Researcher: The target is a GntR family transcriptional regulator from Bacillota: MEEQRVGSFRFLIDFSQPLYEQILNQVRSSIAKGEIEMGSKMPSVRDLAQELRMNPNTVMRAYQELERDGLTEKRRGLGTYVTSSSERIASFREQLAMTYIDQFLGQMSSLGLSWEDVQQYIRNRQDGDHEEGGEKA

The starting binder is an antibody Fv: VH: QVQLQETGGGLVQPGASMKLSCKASGFTSPNALIYWVRQRPGQGLEWVAWIGQNVPMTDYNDKVKGRATITRDTSSNTAYLQMSSLTSEDTAVYYCARMDYNSDYWGQGTTVTVSS VL: DIVLTQTPLTLPVSPGQRATISCRASQSLTDGEDNLLQWYQQKPGQPPKLLVYWADELASGVPARFSGSGSGTDFTLTIHPVEPEDFATYFCQQIGADGFTFGGGTKLEIK

A model of the two together, with the target as the first chain:
């Protein structure tokens, strides 16, 4: 794992693993957390590809996916910019949260846990102690 | 000694299918795209398809979309191009190539001839 | 639907002279700081070889006598001085939109 800096972006890269998903997910996270200012300019494809030793087509496909997410927008002739819409960022954050919730519930279901069981586990964790669930779940 | 080698060319009849292979060796990075580029007799270069070696990304030239499939076997570092419904317009030398960020590597090409 | 038009189709030059090859795109290939055009060399019976990526960056191992320039719709490959091994066909390629189209080629010939 190596830290790489391109403009205002910092990446923690494992070069022994596929770079596309690492770059895409780290950019998504940085924008969604507000670590990158809305409306700011994304690094050029040239700079990102050179610094991260990526094929430029891979960078362009990652940028296309960020546009599909609504997190970036292309300004013709000027490059790619982080969206100025807080609504789009909030929508993406919600979509990502729902994806993680679905994955979590899928894993709980594979352990044989009902929705009520899962709710009880969450409730117990929120209370900060190890009280037994009083009700059936 | 970075190397790419195409196989699978030959003479085929119109309407038939083909499967070309591109075996890559000597590369140390898993993060590359493998392309297929063809050249018709006496003509220029035409991009056919590409695939990410270690990512699930593909794209196709519109002229082959719907009748071409590009796949990979990451364990053998081999990419495959299948095409069906071949016509004389598919007669060409087919090259595979890999592009890094500042360099390219090409195979020697394999010839496909579609004749009646 | 980007068309790349190369001129001239054939360029006779003597070794030691300057060769200038033009590629004109039907729409701008400039996106911010990125000029999404590449140059390739191809000798008979051989695969193509990348010379210049993104209009003006030399590919690994390419001699400094090659240079690329341009932006928008107009791009140039310059060879100076031309060496005997440089007689070949040269192609431009766009990588930005509507596929990855190549120009028709320019054959550099000994004068």
């Amino acid at each position: 794992m190596e830290e790489q800096r391109v403009g205002s972006f910092r990446f923690l890269i494992d070069f022994s693993q596929p770079l596309y998903e690492q770059i895409l997910n780290q950019v998504r996270s940085s924008i969604a957390k507000g670590e990158i200012e809305m409306g700011s300019k994304m690094p050029s494809v040239r700079d990102l590809a050179q610094e991260l030793r990526m094929n430029p087509n891979t960078v362009m496909r990652a940028y296309q996916e960020l546009e599909r997410d609504g997190l970036t927008e292309k300004r013709r002739g000027l490059g790619t910019y982080v969206t100025s819409s807080s609504e789009r960022i909030a929508s993406f954050r919600e979509q990502l949260a729902m994806t993680y919730i679905d994955q979590f519930l899928g894993q709980m279901s594979s352990l044989g846990l009902s929705w009520e069981d899962v709710q009880q586990y969450i409730r117990n964790r929120q209370d900060g102690d190890h009280e037994e669930g009083g009700e059936k779940a | 000694q970075v190397q790419l080698q195409e196989t699978g060319g030959g003479l085929v009849q119109p309407g038939a299918s083909m499967k070309l292979s591109c075996k890559a060796s000597g590369f140390t990075s898993p993060n590359a795209l493998i392309y297929w580029v063809r050249q018709r007799p006496g003509q220029g270069l035409e991009w056919v398809a590409w695939i990410g070696q270690n990512v699930p990304m593909t794209d196709y030239n519109d002229k082959v979309k719907g009748r071409a499939t590009i796949t990979r076997d990451t364990s053998s570092n081999t990419a495959y191009l299948q095409m069906s419904s071949l016509t004389s317009e598919d007669t060409a030398v087919y090259y595979c190539a890999r592009m890094d960020y500042n360099s390219d590597y090409w195979g020697q090409g394999t010839t496909v001839t579609v004749s009646s | 639907d980007i068309v790349l038009t190369q001129t001239p189709l054939t360029l006779p030059v003597s070794p030691g002279q300057r060769a200038t090859i033009s590629c004109r795109a039907s729409q701008s290939l400039t996106d911010g700081e990125d000029n999404l055009l590449q140059w390739y060399q191809q000798k008979p019976g051989q695969p193509p070889k990348l010379l210049v990526y993104w209009a003006d960056e030399l590919a690994s191992g390419v001699p400094a006598r090659f240079s690329g320039s341009g932006s928008g719709t107009d791009f140039t490959l310059t060879i100076h001085p031309v060496e005997p091994e440089d007689f070949a066909t040269y192609f431009c390629q766009q990588i930005g939109a509507d596929g990855f189209t190549f120009g028709g080629g320019t054959k550099l010939e000994i004068k």

How does it sit?

Modeller: All structures and binding outcomes here are model predictions, which experiments might contradict. With each chain numbered sequentially, the heavy-chain loops cover target Q17 to Y20 and much of the stretch from Q50 to R61. The light-chain loops supply acidic residues: D31 pairs with target K74, while D56 and E57 both pair with target R46.

Researcher: What happens with heavy-chain Y101R?

Modeller: The tyrosine lies against target Q50 and R53. Arginine is disfavored by the calculation, so the starting design remains the running best. No reliable pose emerges, though a positive charge beside target R53 may be unwelcome.

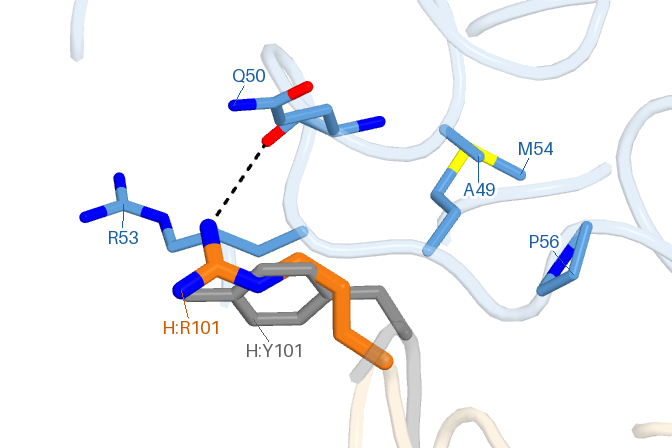
Heavy-chain Y101R, with the old side chain gray, the new one orange, and target residues including Q50 and R53 blue. Throughout, dashed lines are the polar contacts of just the one model drawn; the text follows the consensus of the predictions, so the two can differ.

Researcher: And heavy-chain Y101L/light-chain E57Q?

Modeller: This replaces the same ring and neutralizes a salt-bridge partner of target R46. The candidate is predicted to diminish binding. Its placement is uncertain, and losing either the ring or the charge could be responsible.

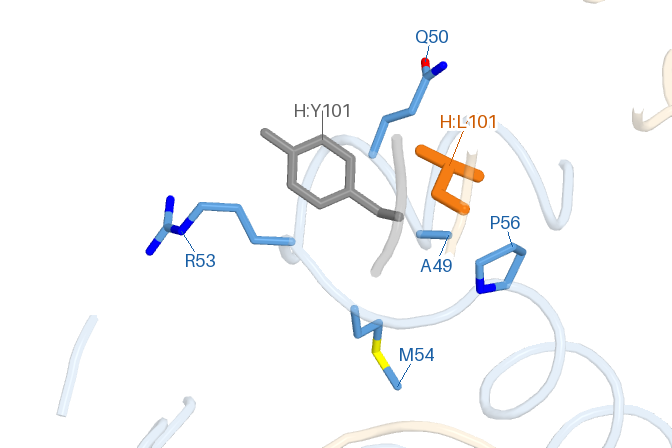
Heavy-chain Y101L near target Q50, R53 and M54.

Researcher: What about heavy-chain N31S/light-chain D34Y?

Modeller: Both original residues hydrogen-bond to the target backbone, heavy-chain N31 at Q17 and L19, light-chain D34 at V45 and R46. The calculation disfavors the pair and gives no dependable structure. Backbone bonds need precise reach, which a shorter serine or bulky tyrosine may lack.

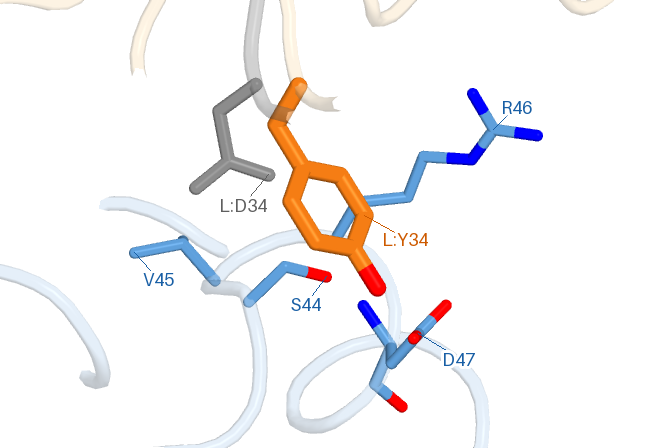
Light-chain D34Y, laid onto the earlier design's pose, beside target S44, V45 and R46.

Researcher: Suppose those positions become heavy-chain N31F/light-chain D34T?

Modeller: The same backbone bonds are at stake. Predicted binding is probably diminished, and the starting design stays. The pose is unresolved, but phenylalanine's side chain cannot make asparagine's hydrogen bonds, and threonine may not replace aspartate's.

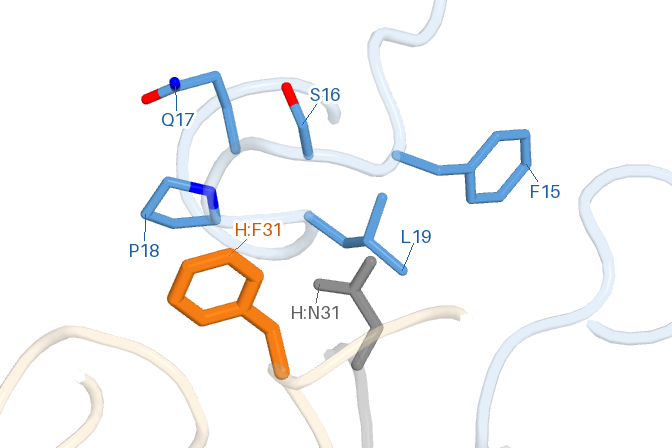
Heavy-chain N31F beside target Q17, P18 and L19.

Researcher: How does heavy-chain M57L/light-chain G32D fare?

Modeller: The methionine rests on target Y20, T58 and R61, and the glycine makes a backbone-to-backbone hydrogen bond with target G77. This candidate is predicted to boost binding and becomes the running best. Leucine retains the Y20 and R61 contacts. Aspartate keeps the backbone bond, touches target L78 and forms a salt bridge with target K41. That bridge is a plausible reason, although the two substitutions are not separated.

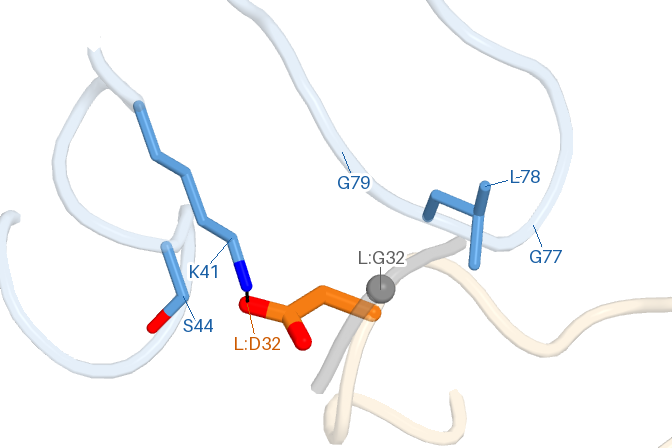
Light-chain G32D among target K41, G77 and L78.

Researcher: From there, what about heavy-chain Y101E/light-chain D32G?

Modeller: The tyrosine meets target Q50 and R53, and the aspartate pairs with target K41. The calculation strongly disfavors this combination. There is no trustworthy pose to inspect, but giving up both ring and bridge may weaken two separate patches.

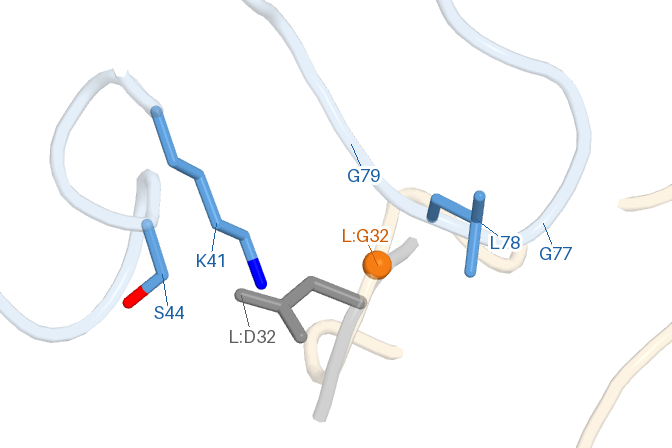
Light-chain D32G with target K41, S44 and G77.

Researcher: And serines, heavy-chain Y101S/light-chain D32S?

Modeller: Again the contacts concerned are with target Q50, R53 and K41. Binding is predicted to diminish sharply, leaving the running best unchanged. The geometry is uncertain, but serine presumably offers too little surface at one site and lacks the charge for the other.

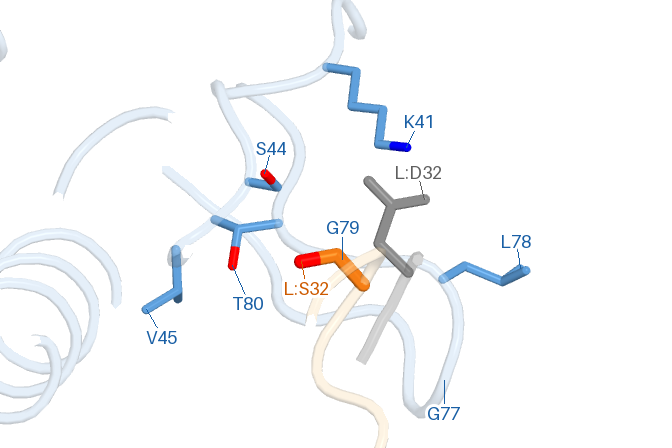
Light-chain D32S, laid onto the earlier design's pose, near target K41, G77 and L78.

Researcher: What does light-chain W54T/I95Q do?

Modeller: The tryptophan spans target R46, A49, Q50 and P56, and the isoleucine also touches P56. The pair is disfavored by the calculation. Threonine reaches only P56, while glutamine bonds to the backbone of target N57 and contacts M60 and R61. The binder shifts, rearranging heavy-chain contacts too. The new interactions apparently fail to make up for the lost nonpolar packing.

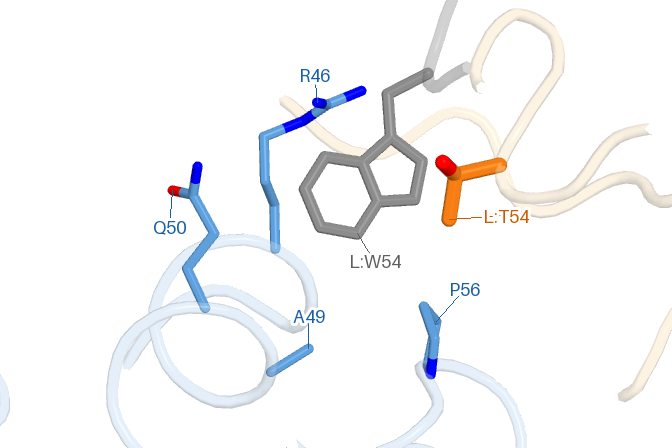
Light-chain W54T facing target R46, A49, Q50 and P56.

Researcher: How about heavy-chain L57F/light-chain E57T?

Modeller: The leucine sits against target Y20 and R61, and the glutamate pairs with target R46. This candidate is predicted to diminish binding greatly and has no well-defined pose. Crowding by phenylalanine, loss of the salt bridge, or both could account for it.

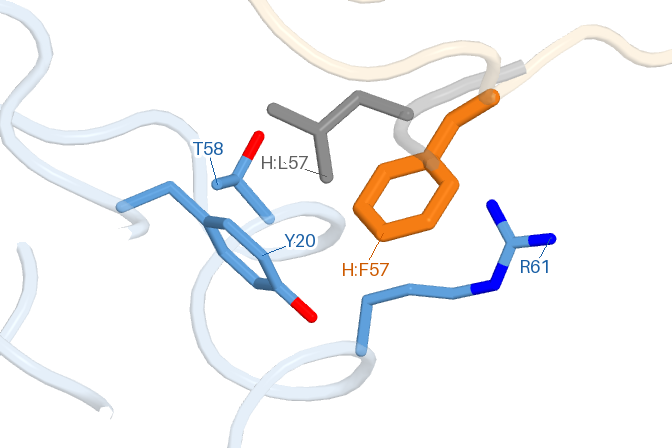
Heavy-chain L57F beside target Y20, T58 and R61.

Researcher: And heavy-chain G52H alone?

Modeller: The glycine makes no consistent contact with the target. Histidine is strongly favored by the calculation and joins the running best. It only grazes target T58. Elsewhere, heavy-chain P30 and V55 gain contact with target P18, while other interactions disappear, including a hydrogen bond from heavy-chain N54 to target E21. The loops may settle differently, but the contacts do not explain so large a gain.

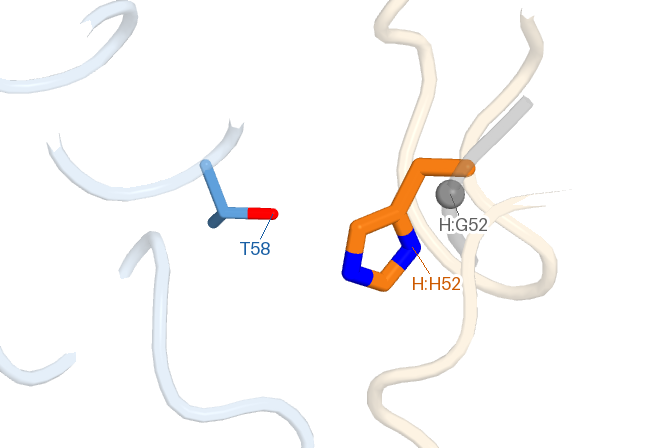
Heavy-chain G52H near target T58.

Researcher: On that background, what about heavy-chain Y101T?

Modeller: The tyrosine still leans on target Q50 and R53. The substitution is predicted to diminish binding. Threonine merely brushes target A49, and light-chain F100 loses contact with target N57. A short side chain seems unable to cover the ring's patch.

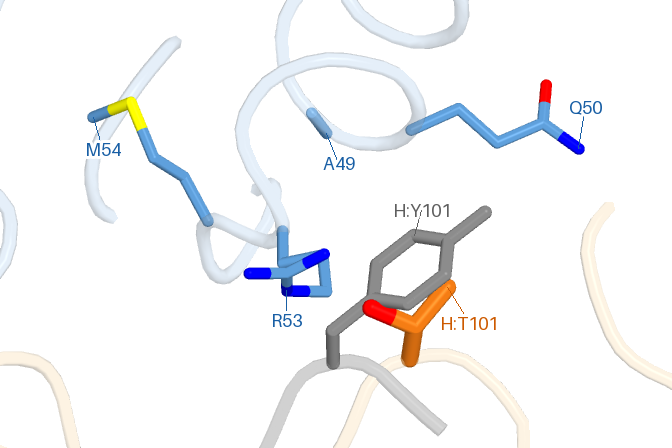
Heavy-chain Y101T with target A49, Q50 and R53.

Researcher: What of heavy-chain Y101R/light-chain A97L?

Modeller: Besides the tyrosine on target Q50 and R53, this changes an alanine that lightly touches target M60 and Q64. The calculation disfavors it heavily. Arginine keeps only Q50, and leucine finds no lasting contact. Since Y101R alone is also disfavored, length is probably no substitute for a ring, though leucine may share the cost.

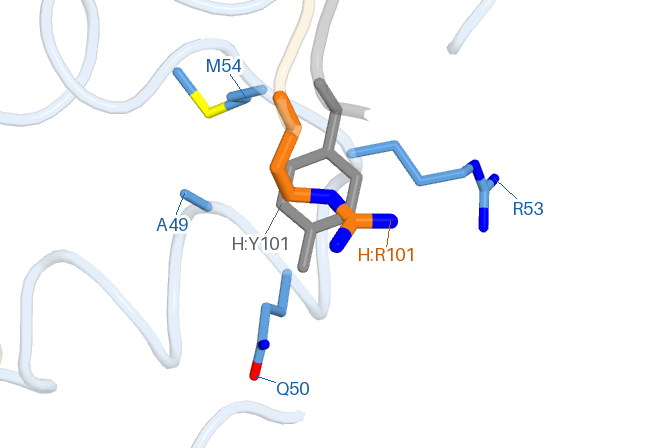
Heavy-chain Y101R near target Q50, R53 and M54.

Researcher: What happens with light-chain D32R?

Modeller: The aspartate bridges to target K41 and nestles against S44, L78 and G79. Reversing its charge is predicted to diminish binding severely. Arginine keeps the backbone bond to target G77, pairs with E67 and bonds to T80, but leaves K41 and approaches positively charged K74. Heavy-chain Y35 also loses hydrogen bonds to target N55 and N57. The repulsion and losses likely outweigh the new bridge.

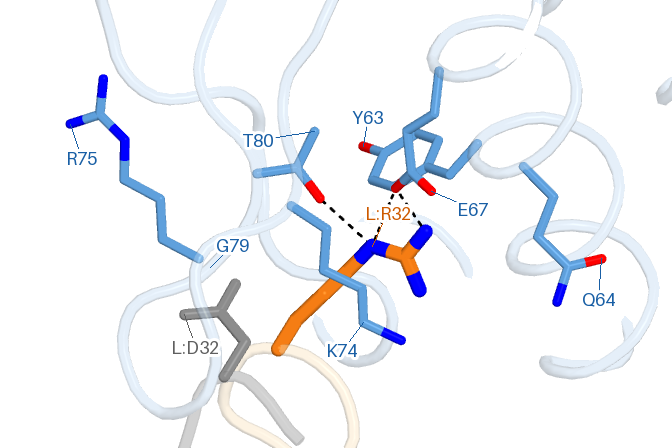
Light-chain D32R, with the old binder laid onto the new pose, near target E67, K74 and T80.

Researcher: And heavy-chain P30I/Y101W?

Modeller: The proline touches target Q17 and P18, the tyrosine Q50 and R53. Favored by the calculation, this candidate becomes the running best. Isoleucine keeps both contacts and adds target S16, while tryptophan lies on target R53 and M54. Heavy-chain Y35 loses its bond to target N55. Broader nonpolar surfaces may help, though neither substitution can be credited alone.

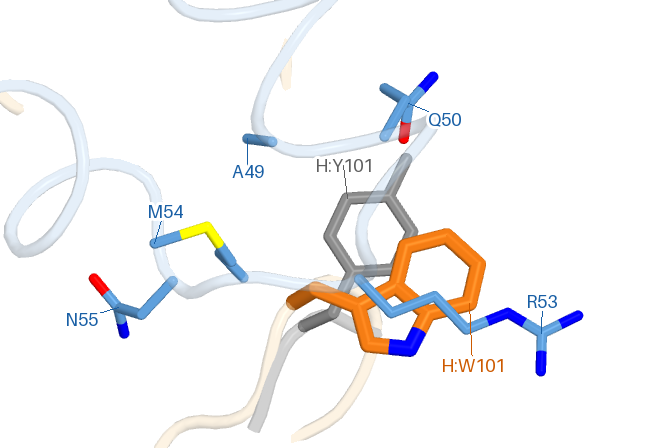
Heavy-chain Y101W beside target Q50, R53 and M54.

Researcher: Which design is best overall?

Modeller: The one carrying heavy-chain P30I/G52H/M57L/Y101W and light-chain G32D. Its interface is confidently modelled, and the calculation favors it far above the start: VH: QVQLQETGGGLVQPGASMKLSCKASGFTSINALIYWVRQRPGQGLEWVAWIHQNVPLTDYNDKVKGRATITRDTSSNTAYLQMSSLTSEDTAVYYCARMDWNSDYWGQGTTVTVSS VL: DIVLTQTPLTLPVSPGQRATISCRASQSLTDDEDNLLQWYQQKPGQPPKLLVYWADELASGVPARFSGSGSGTDFTLTIHPVEPEDFATYFCQQIGADGFTFGGGTKLEIK

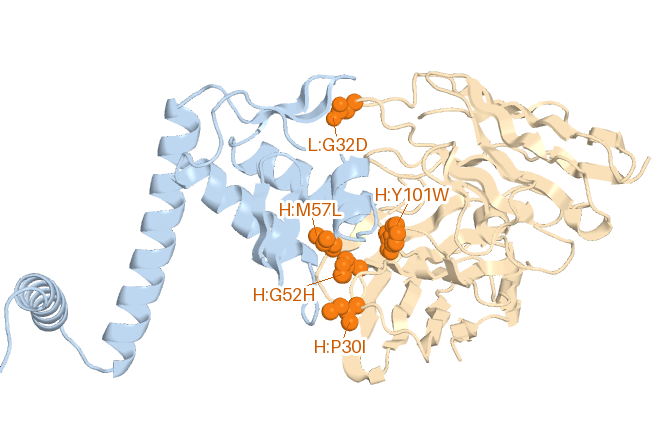
The whole final complex, target pale blue and binder pale orange, with side chains that differ from the start as orange spheres.

Researcher: So what does this target want from a binder?

Modeller: The predictions favor acidic light-chain residues facing the target's positive charges: D31 for K74, D32 for K41, and D56 and E57 for R46. They favor keeping heavy-chain N31 and light-chain D34 as backbone hydrogen-bond partners, and large aromatics at heavy-chain 101 and light-chain 54. Aliphatic side chains suit heavy-chain 30 and 57, and histidine suits heavy-chain 52 despite little direct contact.

Only heavy-chain 52 and 101 and light-chain 32 have support from single substitutions; the rest relies on paired changes or modelled contacts. The clearest predicted things to avoid are arginine at light-chain 32 and small or charged replacements for the ring at heavy-chain 101.